# Mutating a nanobody against ribosomal protein uL22

The target is bacterial large ribosomal subunit protein uL22.

Target sequence: MEAKAIEKYIRISPRKVKYVIDIVKKKPVEEAIGILSLTPNRAAVYVKKAIQSASANATENFKEYKVAEDDLVIKEIYVNEGPTLKRFKPRARGRADRVLKRTSHITVLVSDENKKNLVKKGKKSNVKNKQSKKEAKV

Starting nanobody (the binder), numbered sequentially along the chain: QVQLQESGGGLVQAGGSLRLSCAASGSSFLKVMFGWYRQAPGKQRELVAVISKRSSVYADSVKGRFTISRDNAKNTVYLQMDSLRPEDTAVYYCNAQHFTNIGANYWGQGTQVTVSS

Co-folded model of the target and the binder:
């Protein structure tokens, strides 16, 4: 099962959004939300919202299949350029400067393909540094 | 609905350890992500650690000293705090939020941790 969300007209440049997206692409939704919650920038807030919206769509649209929220993985996430907004910045002596503000559209696709996440990692000797069942990538 | 109750706070010497517990009750324990927040006097509440079903993430200020864990059989989340410093003094709050319901947050009442120098 797959579900999608699009957050449009975000007043952050696509380049700034892409940096955040690259941190979380292909990760489980729950891990991505945790990482974004600890990432101190405006783009992370919007990327988190988009992921949460896609996850909500998955659980709502497929209620009869009992899709578990914590089994969702980010299948695709990308940013497209939205409209460029023209603004005028007030200046002394009555003149105004034109300022261009770029916008973004964030697209998130989530999936419940749980078999991709069945490889167990991170268990181990958790008297060490990671306690929950996290594990390194192979 | 999730109800949260923290325990395990107290007074401890610098360099010591404490283990906080957050007992969760209600119908959705496995559908939420848990976090520990803290608020020191005169500061804003800050996120310290987050745990989901399969992963945990930590603030840089506590990495290597604090460990978040969960026991699904007891519906309890823990924060093991080692190598405590006076700047860790704060009220510690347990938080639960749904992955998919952006407005659904649940908070405990908090437990005081005081680290003396």
């Amino acid at each position: 099962m797959e579900a999608k969300a699009i957050e449009k007209y975000i007043r952050i440049s696509p380049r700034k959004v892409k940096y955040v997206i690259d941190i979380v692409k292909k990760k489980p939704v729950e891990e991505a939300i945790g990482i974004l919650s600890l990432t101190p920038n405006r783009a992370a807030v919007y990327v988190k919202k988009a992921i949460q919206s896609a996850s909500a769509n998955a659980t709502e649209n497929f209620k009869e299949y009992k899709v578990a929220e914590d089994d969702l993985v980010i299948k695709e996430i990308y940013v497209n350029e939205g409209p460029t907004l023209k603004r005028f910045k007030p200046r002394a002596r009555g003149r105004a400067d034109r300022v261009l503000k770029r916008t973004s559209h964030i697209t998130v696709l989530v999936s419940d393909e749980n078999k991709k996440n069945l490889v167990k990692k991170g268990k181990k000797s958790n008297v060490k540094n990671k306690q929950s069942k996290k594990e390194a990538k192979v | 609905q999730v109800q949260l109750q923290e325990s395990g706070g107290g007074l401890v010497q610098a360099g010591g350890s404490l283990r906080l517990s957050c007992a969760a009750s209600g119908s959705s324990f496995l559908k939420v992500m848990f976090g520990w927040y803290r608020q020191a006097p005169g500061k804003q509440r800050e996120l310290v650690a987050v745990i989901s079903k399969r992963s945990s993430v930590y603030a840089d200020s506590v990495k290597g000293r604090f460990t978040i864990s969960r026991d699904n059989a007891k519906n309890t989340v823990y924060l093991q705090m080692d190598s405590l410093r006076p700047e860790d003094t704060a009220v510690y709050y347990c938080n639960a939020q749904h992955f998919t319901n952006i407005g659904a947050n649940y908070w405990g009442q908090g437990t005081q941790v005081t680290v003396s120098s």

All structures and outcomes here are computed predictions, untested by experiment.

## Design 1

Problem: The starting binder, our first parent sequence, has no reliable pose, so its contacts are unknown. Is the Ser52His/Phe99His variant, altered in CDR2 and CDR3, predicted to bind more tightly?

Solution: No, less tightly. Its pose is also uncertain, so contacts cannot explain why.

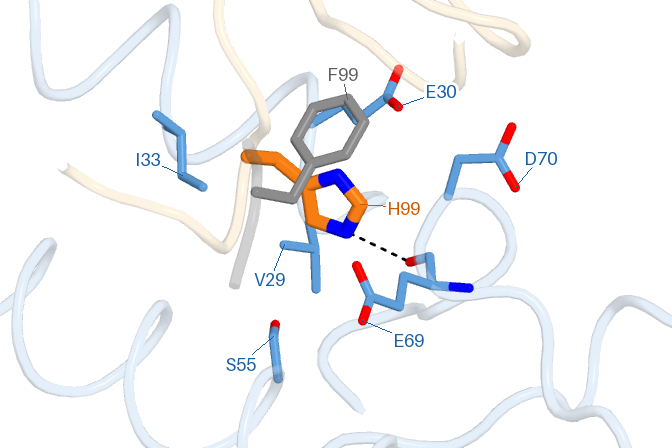
Phe99His near target Glu30, Ile33 and Glu69, with the old side chain gray, the new one orange and target residues blue. In every panel, a dashed line is a polar contact in that particular model; some don't hold up in repeat predictions, and the text doesn't count them.

## Design 2

Problem: Lys53Asn/Phe99Gln replaces a CDR2 charge and a CDR3 ring, neither reliably placed, with amides. Is it predicted to help or hurt?

Solution: Neither. The binder still finds no dependable pose, and the parent sequence stays.

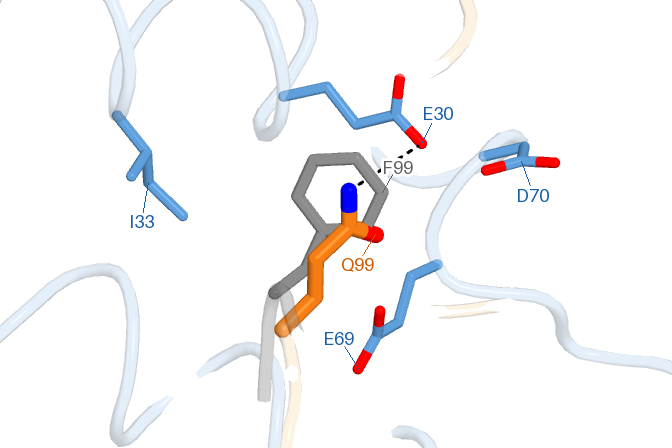
Phe99Gln with target Glu30, Ile33, Glu69 and Asp70.

## Design 3

Problem: Arg54Leu/Ser55Arg moves an arginine one step along the still unplaced CDR2. Is this variant a weaker or stronger predicted partner?

Solution: Apparently neither. Docking remains unresolved, and both mutations are dropped.

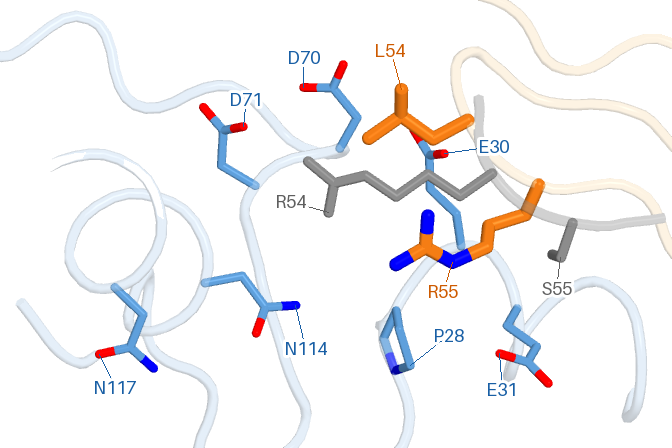
Arg54Leu/Ser55Arg with target Glu30, Glu31, Asp70 and Asp71.

## Design 4

Problem: Val50Ser/Arg54Asp makes CDR2 more polar and reverses a charge, at positions with no known contacts. Does it weaken or strengthen the modelled grip?

Solution: It weakens it. Without a trustworthy pose, the cause stays open.

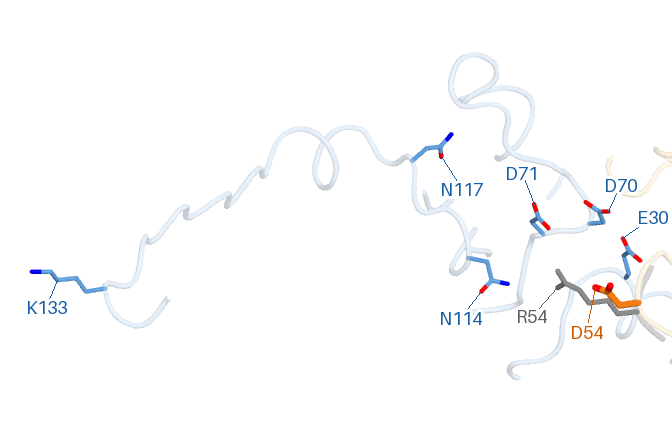
Arg54Asp with target Glu30, Asp70 and Asp71.

## Design 5

Problem: Gln97Glu/Phe99Leu adds a negative charge to CDR3 and trades its phenylalanine for a smaller hydrophobic residue. Neither old residue is reliably placed. What happens to predicted binding?

Solution: It rises sharply, and this becomes the parent sequence. A pose emerges: binder Glu97 forms a salt bridge with target Lys48, while binder Leu99 rests against target Glu30 and makes a backbone hydrogen bond to target Gln52. Charge pairing and a better fit may both contribute.

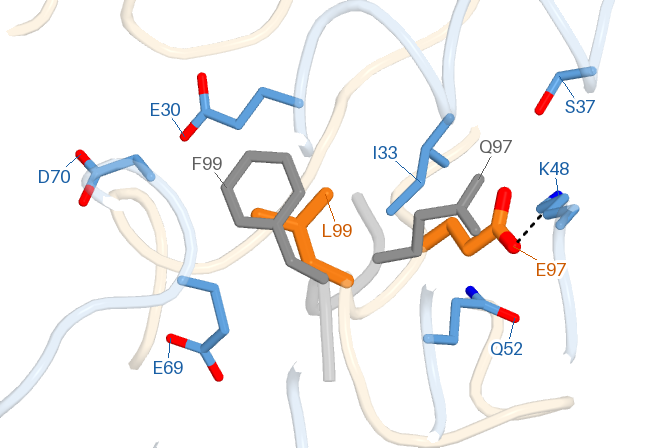
Gln97Glu/Phe99Leu with target Glu30, Lys48 and Gln52.

## Design 6

Problem: Binder Arg54 makes a backbone hydrogen bond to target Glu30 and a salt bridge with Asp71. Binder Thr100 lies against target Ser55, Ala56 and Glu69, hydrogen bonding to the last. Does Arg54Asp/Thr100His strengthen the predicted hold?

Solution: No, it gets weaker. His100 meets target Ser55, Thr59 and Glu69, bonding to the Glu69 backbone, but Asp54 has no lasting contact. The acidic target patch probably repels aspartate.

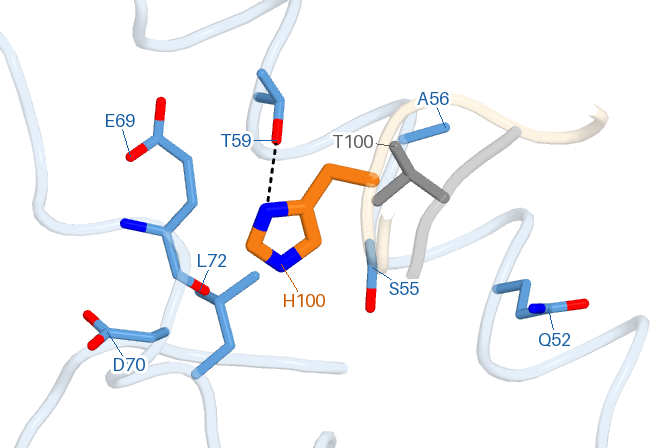
Thr100His with target Ser55, Ala56, Thr59 and Glu69.

## Design 7

Problem: Binder Ser55 grazes target Glu30 and Glu31, while binder Leu99 packs against Glu30 and bonds through its backbone to Gln52. Is Ser55Thr/Leu99Val predicted to bind more tightly?

Solution: No, less tightly. Thr55 settles against target Glu31, but Val99 keeps only the backbone bond. Valine may be too short to reach the surface leucine covers.

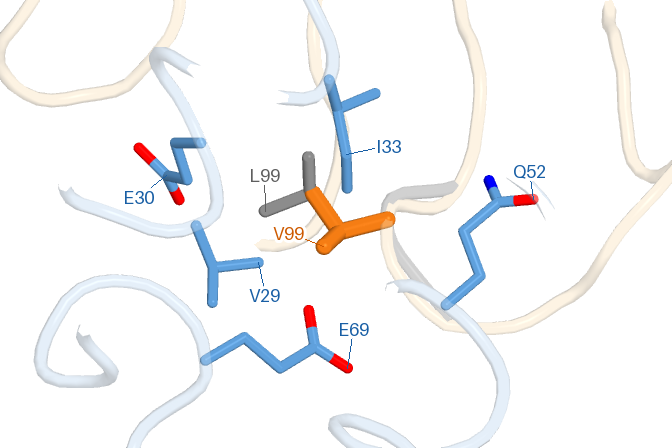
Leu99Val with target Glu30, Ile33 and Gln52.

## Design 8

Problem: In CDR3, Thr100 touches target Ser55 and Ala56 and hydrogen bonds to Glu69, while binder Asn101 has no consistent contact. Is Thr100Val/Asn101Tyr predicted to help or hurt?

Solution: It helps, and both mutations carry forward. Val100 keeps the packing on target Ser55 and Ala56 without the hydrogen bond, and Tyr101 has no stable partner here. Elsewhere, binder Arg54 gains a salt bridge with target Glu30, and binder Leu99 reaches target Asp70. The loops may sit better overall, though neither mutation can be credited alone.

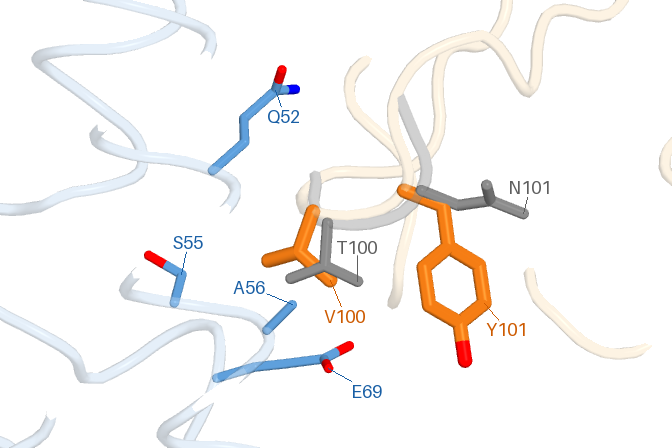
Thr100Val/Asn101Tyr with target Ser55, Ala56 and Glu69.

## Design 9

Problem: Binder Ser55 rests on target Glu31. Binder Leu99 now nestles among target Glu30, Ile33, Glu69 and Asp70, with its backbone bond to Gln52. Is Ser55Lys/Leu99Trp a weaker or stronger predicted partner?

Solution: Much weaker, it appears. Lys55 only brushes target Glu30 and Glu31, forming no salt bridge. Trp99 keeps Ile33, Glu69 and the backbone bond but loses Glu30 and Asp70. Its broad ring probably fits this hollow poorly.

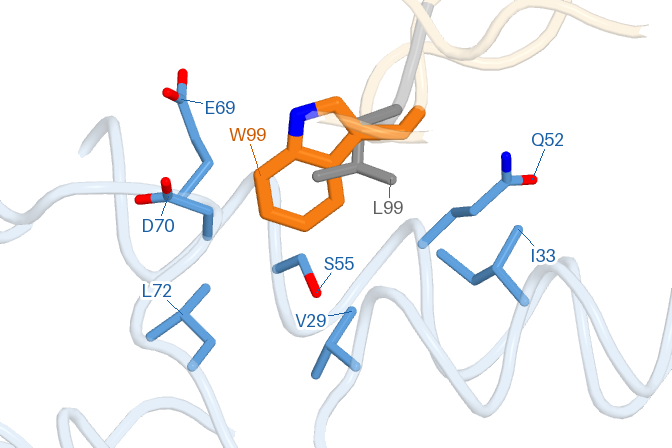
Leu99Trp with target Ile33, Gln52, Glu69 and Asp70.

## Design 10

Problem: Met33 in CDR1 contacts target Ile33, and Ile102 in CDR3 lies on target Lys49 and Gln52. Does Met33Ser/Ile102Trp weaken or strengthen the modelled grip?

Solution: It weakens it greatly. Ser33 loses touch with the target, and Trp102 lies along target Val45, Lys48 and Lys49, leaving Gln52. Binder Arg54 also loses its backbone bond and salt bridge to target Glu30. Lost hydrophobic packing and added bulk are both plausible causes.

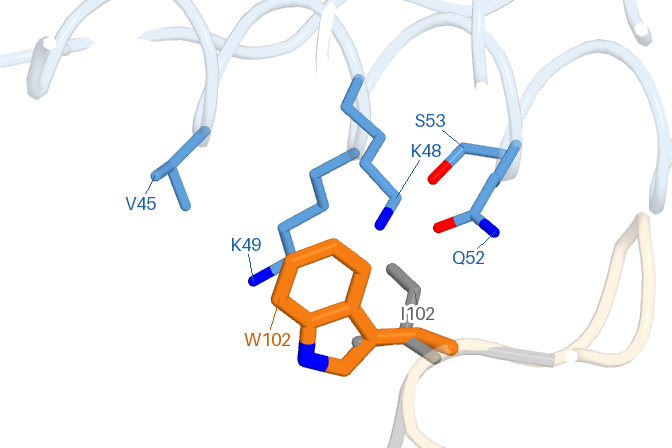
Ile102Trp with target Val45, Lys48, Lys49 and Gln52.

## Design 11

Problem: Binder Met33 packs against target Ile33, while Ala104 in CDR3 has no regular partner. What happens to predicted binding with Met33Leu/Ala104Leu?

Solution: It stays about level, so the parent sequence is kept. Leu33 preserves the hydrophobic contact, and Leu104 remains unengaged. Binder Ser52 and Arg54 lose their bonds to target Glu30, but binder Lys31 reaches target Glu69 and binder Lys53 pairs with target Asp71. These changes may cancel out.

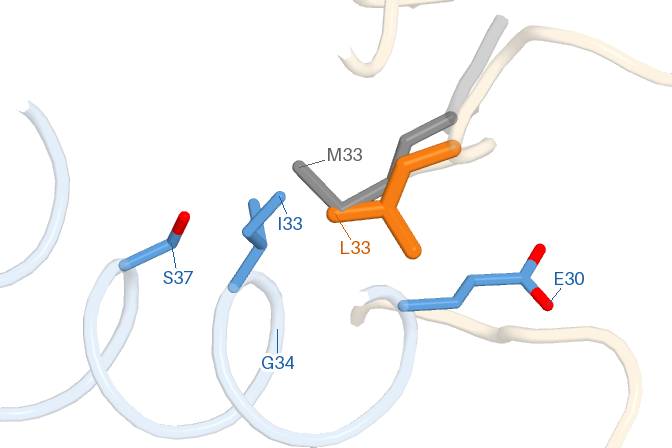
Met33Leu with target Glu30, Ile33, Gly34 and Ser37.

## Design 12

Problem: In CDR2, Ser52 touches and hydrogen bonds to target Glu30, and binder Ser55 leans on target Glu31. Does Ser52Thr/Ser55Thr strengthen the predicted hold?

Solution: Yes, and it becomes the parent sequence. The contacts are unchanged, so they do not explain the gain. Threonine keeps the hydroxyl and adds a methyl group, which might tighten packing or steady the loop. Thr55 also appears in Design 7, which hints that Val99 causes that loss.

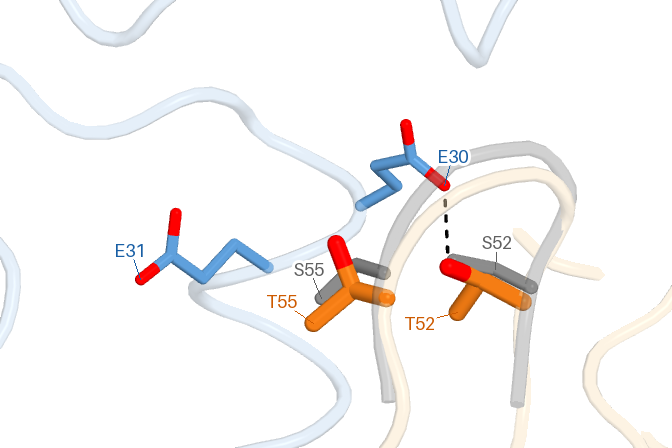
Ser52Thr/Ser55Thr with target Glu30 and Glu31.

## Design 13

Problem: Binder Leu99 sits among target Ile33 and the acidic Glu30, Glu69 and Asp70. Binder Ile102 covers target Lys49 and Gln52. Is Leu99Lys/Ile102Val predicted to bind more tightly?

Solution: No, far less tightly. Val102 keeps both partners. Lys99 retains the backbone bond to target Gln52 and forms a salt bridge with Asp70, but gives up leucine's packing. Binder Arg54 loses its salt bridge to target Glu30, and binder Tyr101 loses a contact the parent sequence makes with target Ala56. Despite the nearby acids, position 99 seems to need nonpolar packing more than charge.

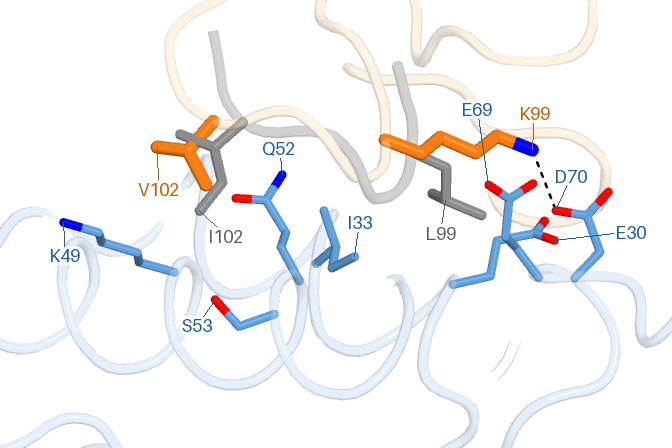
Leu99Lys/Ile102Val with target Glu30, Lys49, Gln52 and Asp70.

## Design 14

Problem: Val50 in CDR2 lies against target Gly34, and binder Leu99 fills the hollow beside target Ile33. Is Val50Tyr/Leu99Phe predicted to help or hurt?

Solution: It hurts badly, and no reliable pose remains. Glycine lets a partner come close to the helix, so a ring there may not fit. Phe99 is also suspect, since the poseless starting binder carries it.

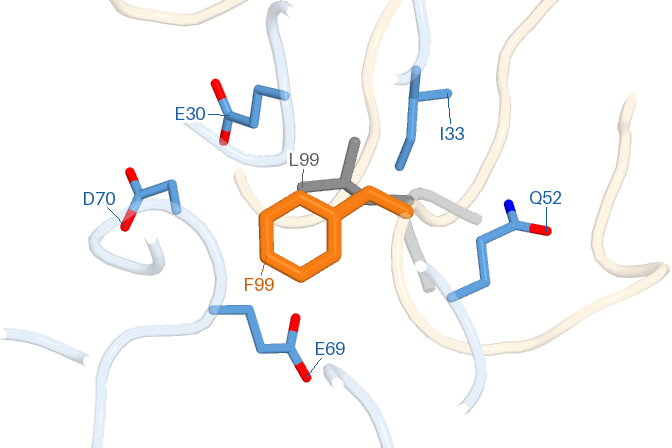
Leu99Phe with target Glu30, Ile33, Glu69 and Asp70.

## Design 15

Problem: Val50Phe/Leu99Tyr replaces the same binder residues, which meet target Gly34 and the hollow by Ile33. Is this variant a weaker or stronger predicted partner?

Solution: Far weaker, it appears. The pose shifts, with Phe50 on target Ile33 and Gly34, and Tyr99 on Glu30 and Glu69 without the Gln52 bond. Binder Arg54 loses its packing and salt bridge with target Glu30, and binder Val57 leaves target Ile35. The rings probably crowd the interface.

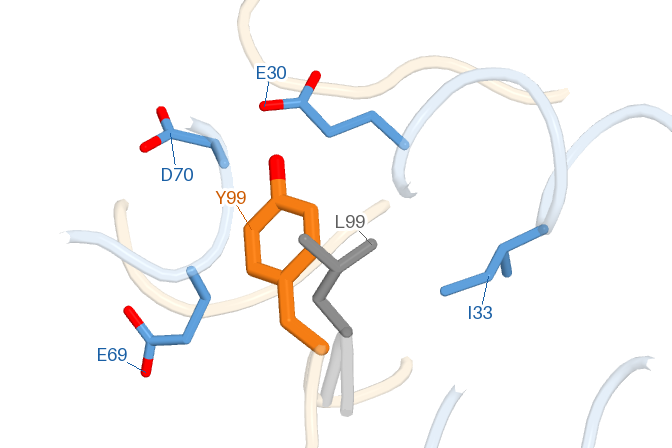
Leu99Tyr with target Glu30, Ile33, Glu69 and Asp70.

## Design 16

Problem: Binder Thr55 contacts target Glu31, while binder Leu99 packs against target Glu30, Ile33, Glu69 and Asp70. Does Thr55His/Leu99Ala weaken or strengthen the modelled grip?

Solution: It weakens it severely. His55 still meets target Glu31, but Ala99 only skims Ile33 and Gln52. Binder Val50 leaves target Gly34, and binder Arg54 loses its packing and salt bridge with target Glu30. An underfilled hollow may loosen CDR2 as well.

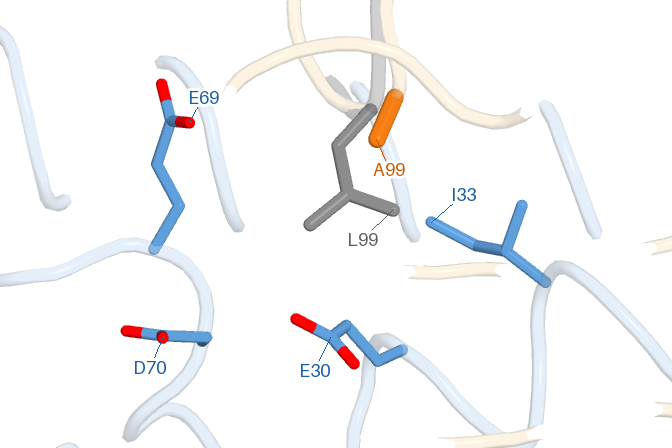
Leu99Ala with target Glu30, Ile33, Glu69 and Asp70.

## What the target wants

Design 12 is the best overall, carrying Ser52Thr/Ser55Thr/Gln97Glu/Phe99Leu/Thr100Val/Asn101Tyr. It is predicted to bind far better than the start, with moderate confidence in its interface.

Final sequence: QVQLQESGGGLVQAGGSLRLSCAASGSSFLKVMFGWYRQAPGKQRELVAVITKRTSVYADSVKGRFTISRDNAKNTVYLQMDSLRPEDTAVYYCNAEHLVYIGANYWGQGTQVTVSS

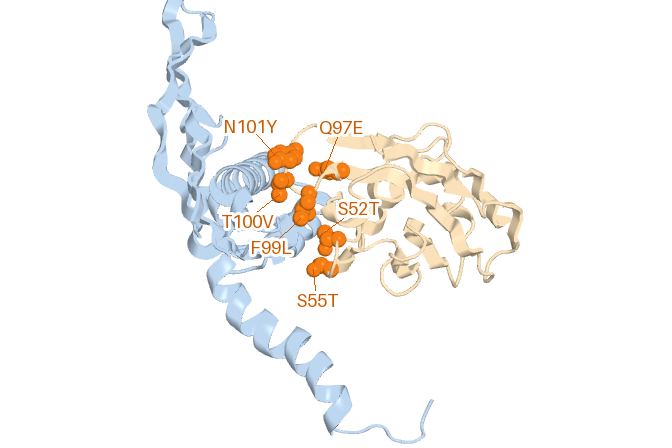
The final complex, with the target pale blue, the binder pale orange and mutated side chains as orange spheres.

Because mutations come in pairs, single-position preferences are inferences. In CDR3, the predictions favor leucine at 99, packed among target Glu30, Ile33, Glu69 and Asp70. Around it, they favor binder Glu97 bonding to target Lys48 and Gln52, Val100 on target Ser55, Ala56 and Glu69, and Ile102 on target Lys49 and Gln52. In the final model, binder Tyr101 touches target Ala56 and hydrogen bonds to Glu60.

In CDR2, they favor threonines at 52 and 55 against target Glu30 and Glu31, and positive charge from binder Lys53 and Arg54 facing target Glu30, Asp70 and Asp71. Nonpolar binder residues cover the helix from target Ile33 to Leu38: methionine or leucine at 33, valines at 50 and 57, and framework Leu47.

The predictions argue against aspartate at binder position 54, serine at 33, aromatic rings at 50 or 102, and smaller, charged or aromatic replacements for Leu99.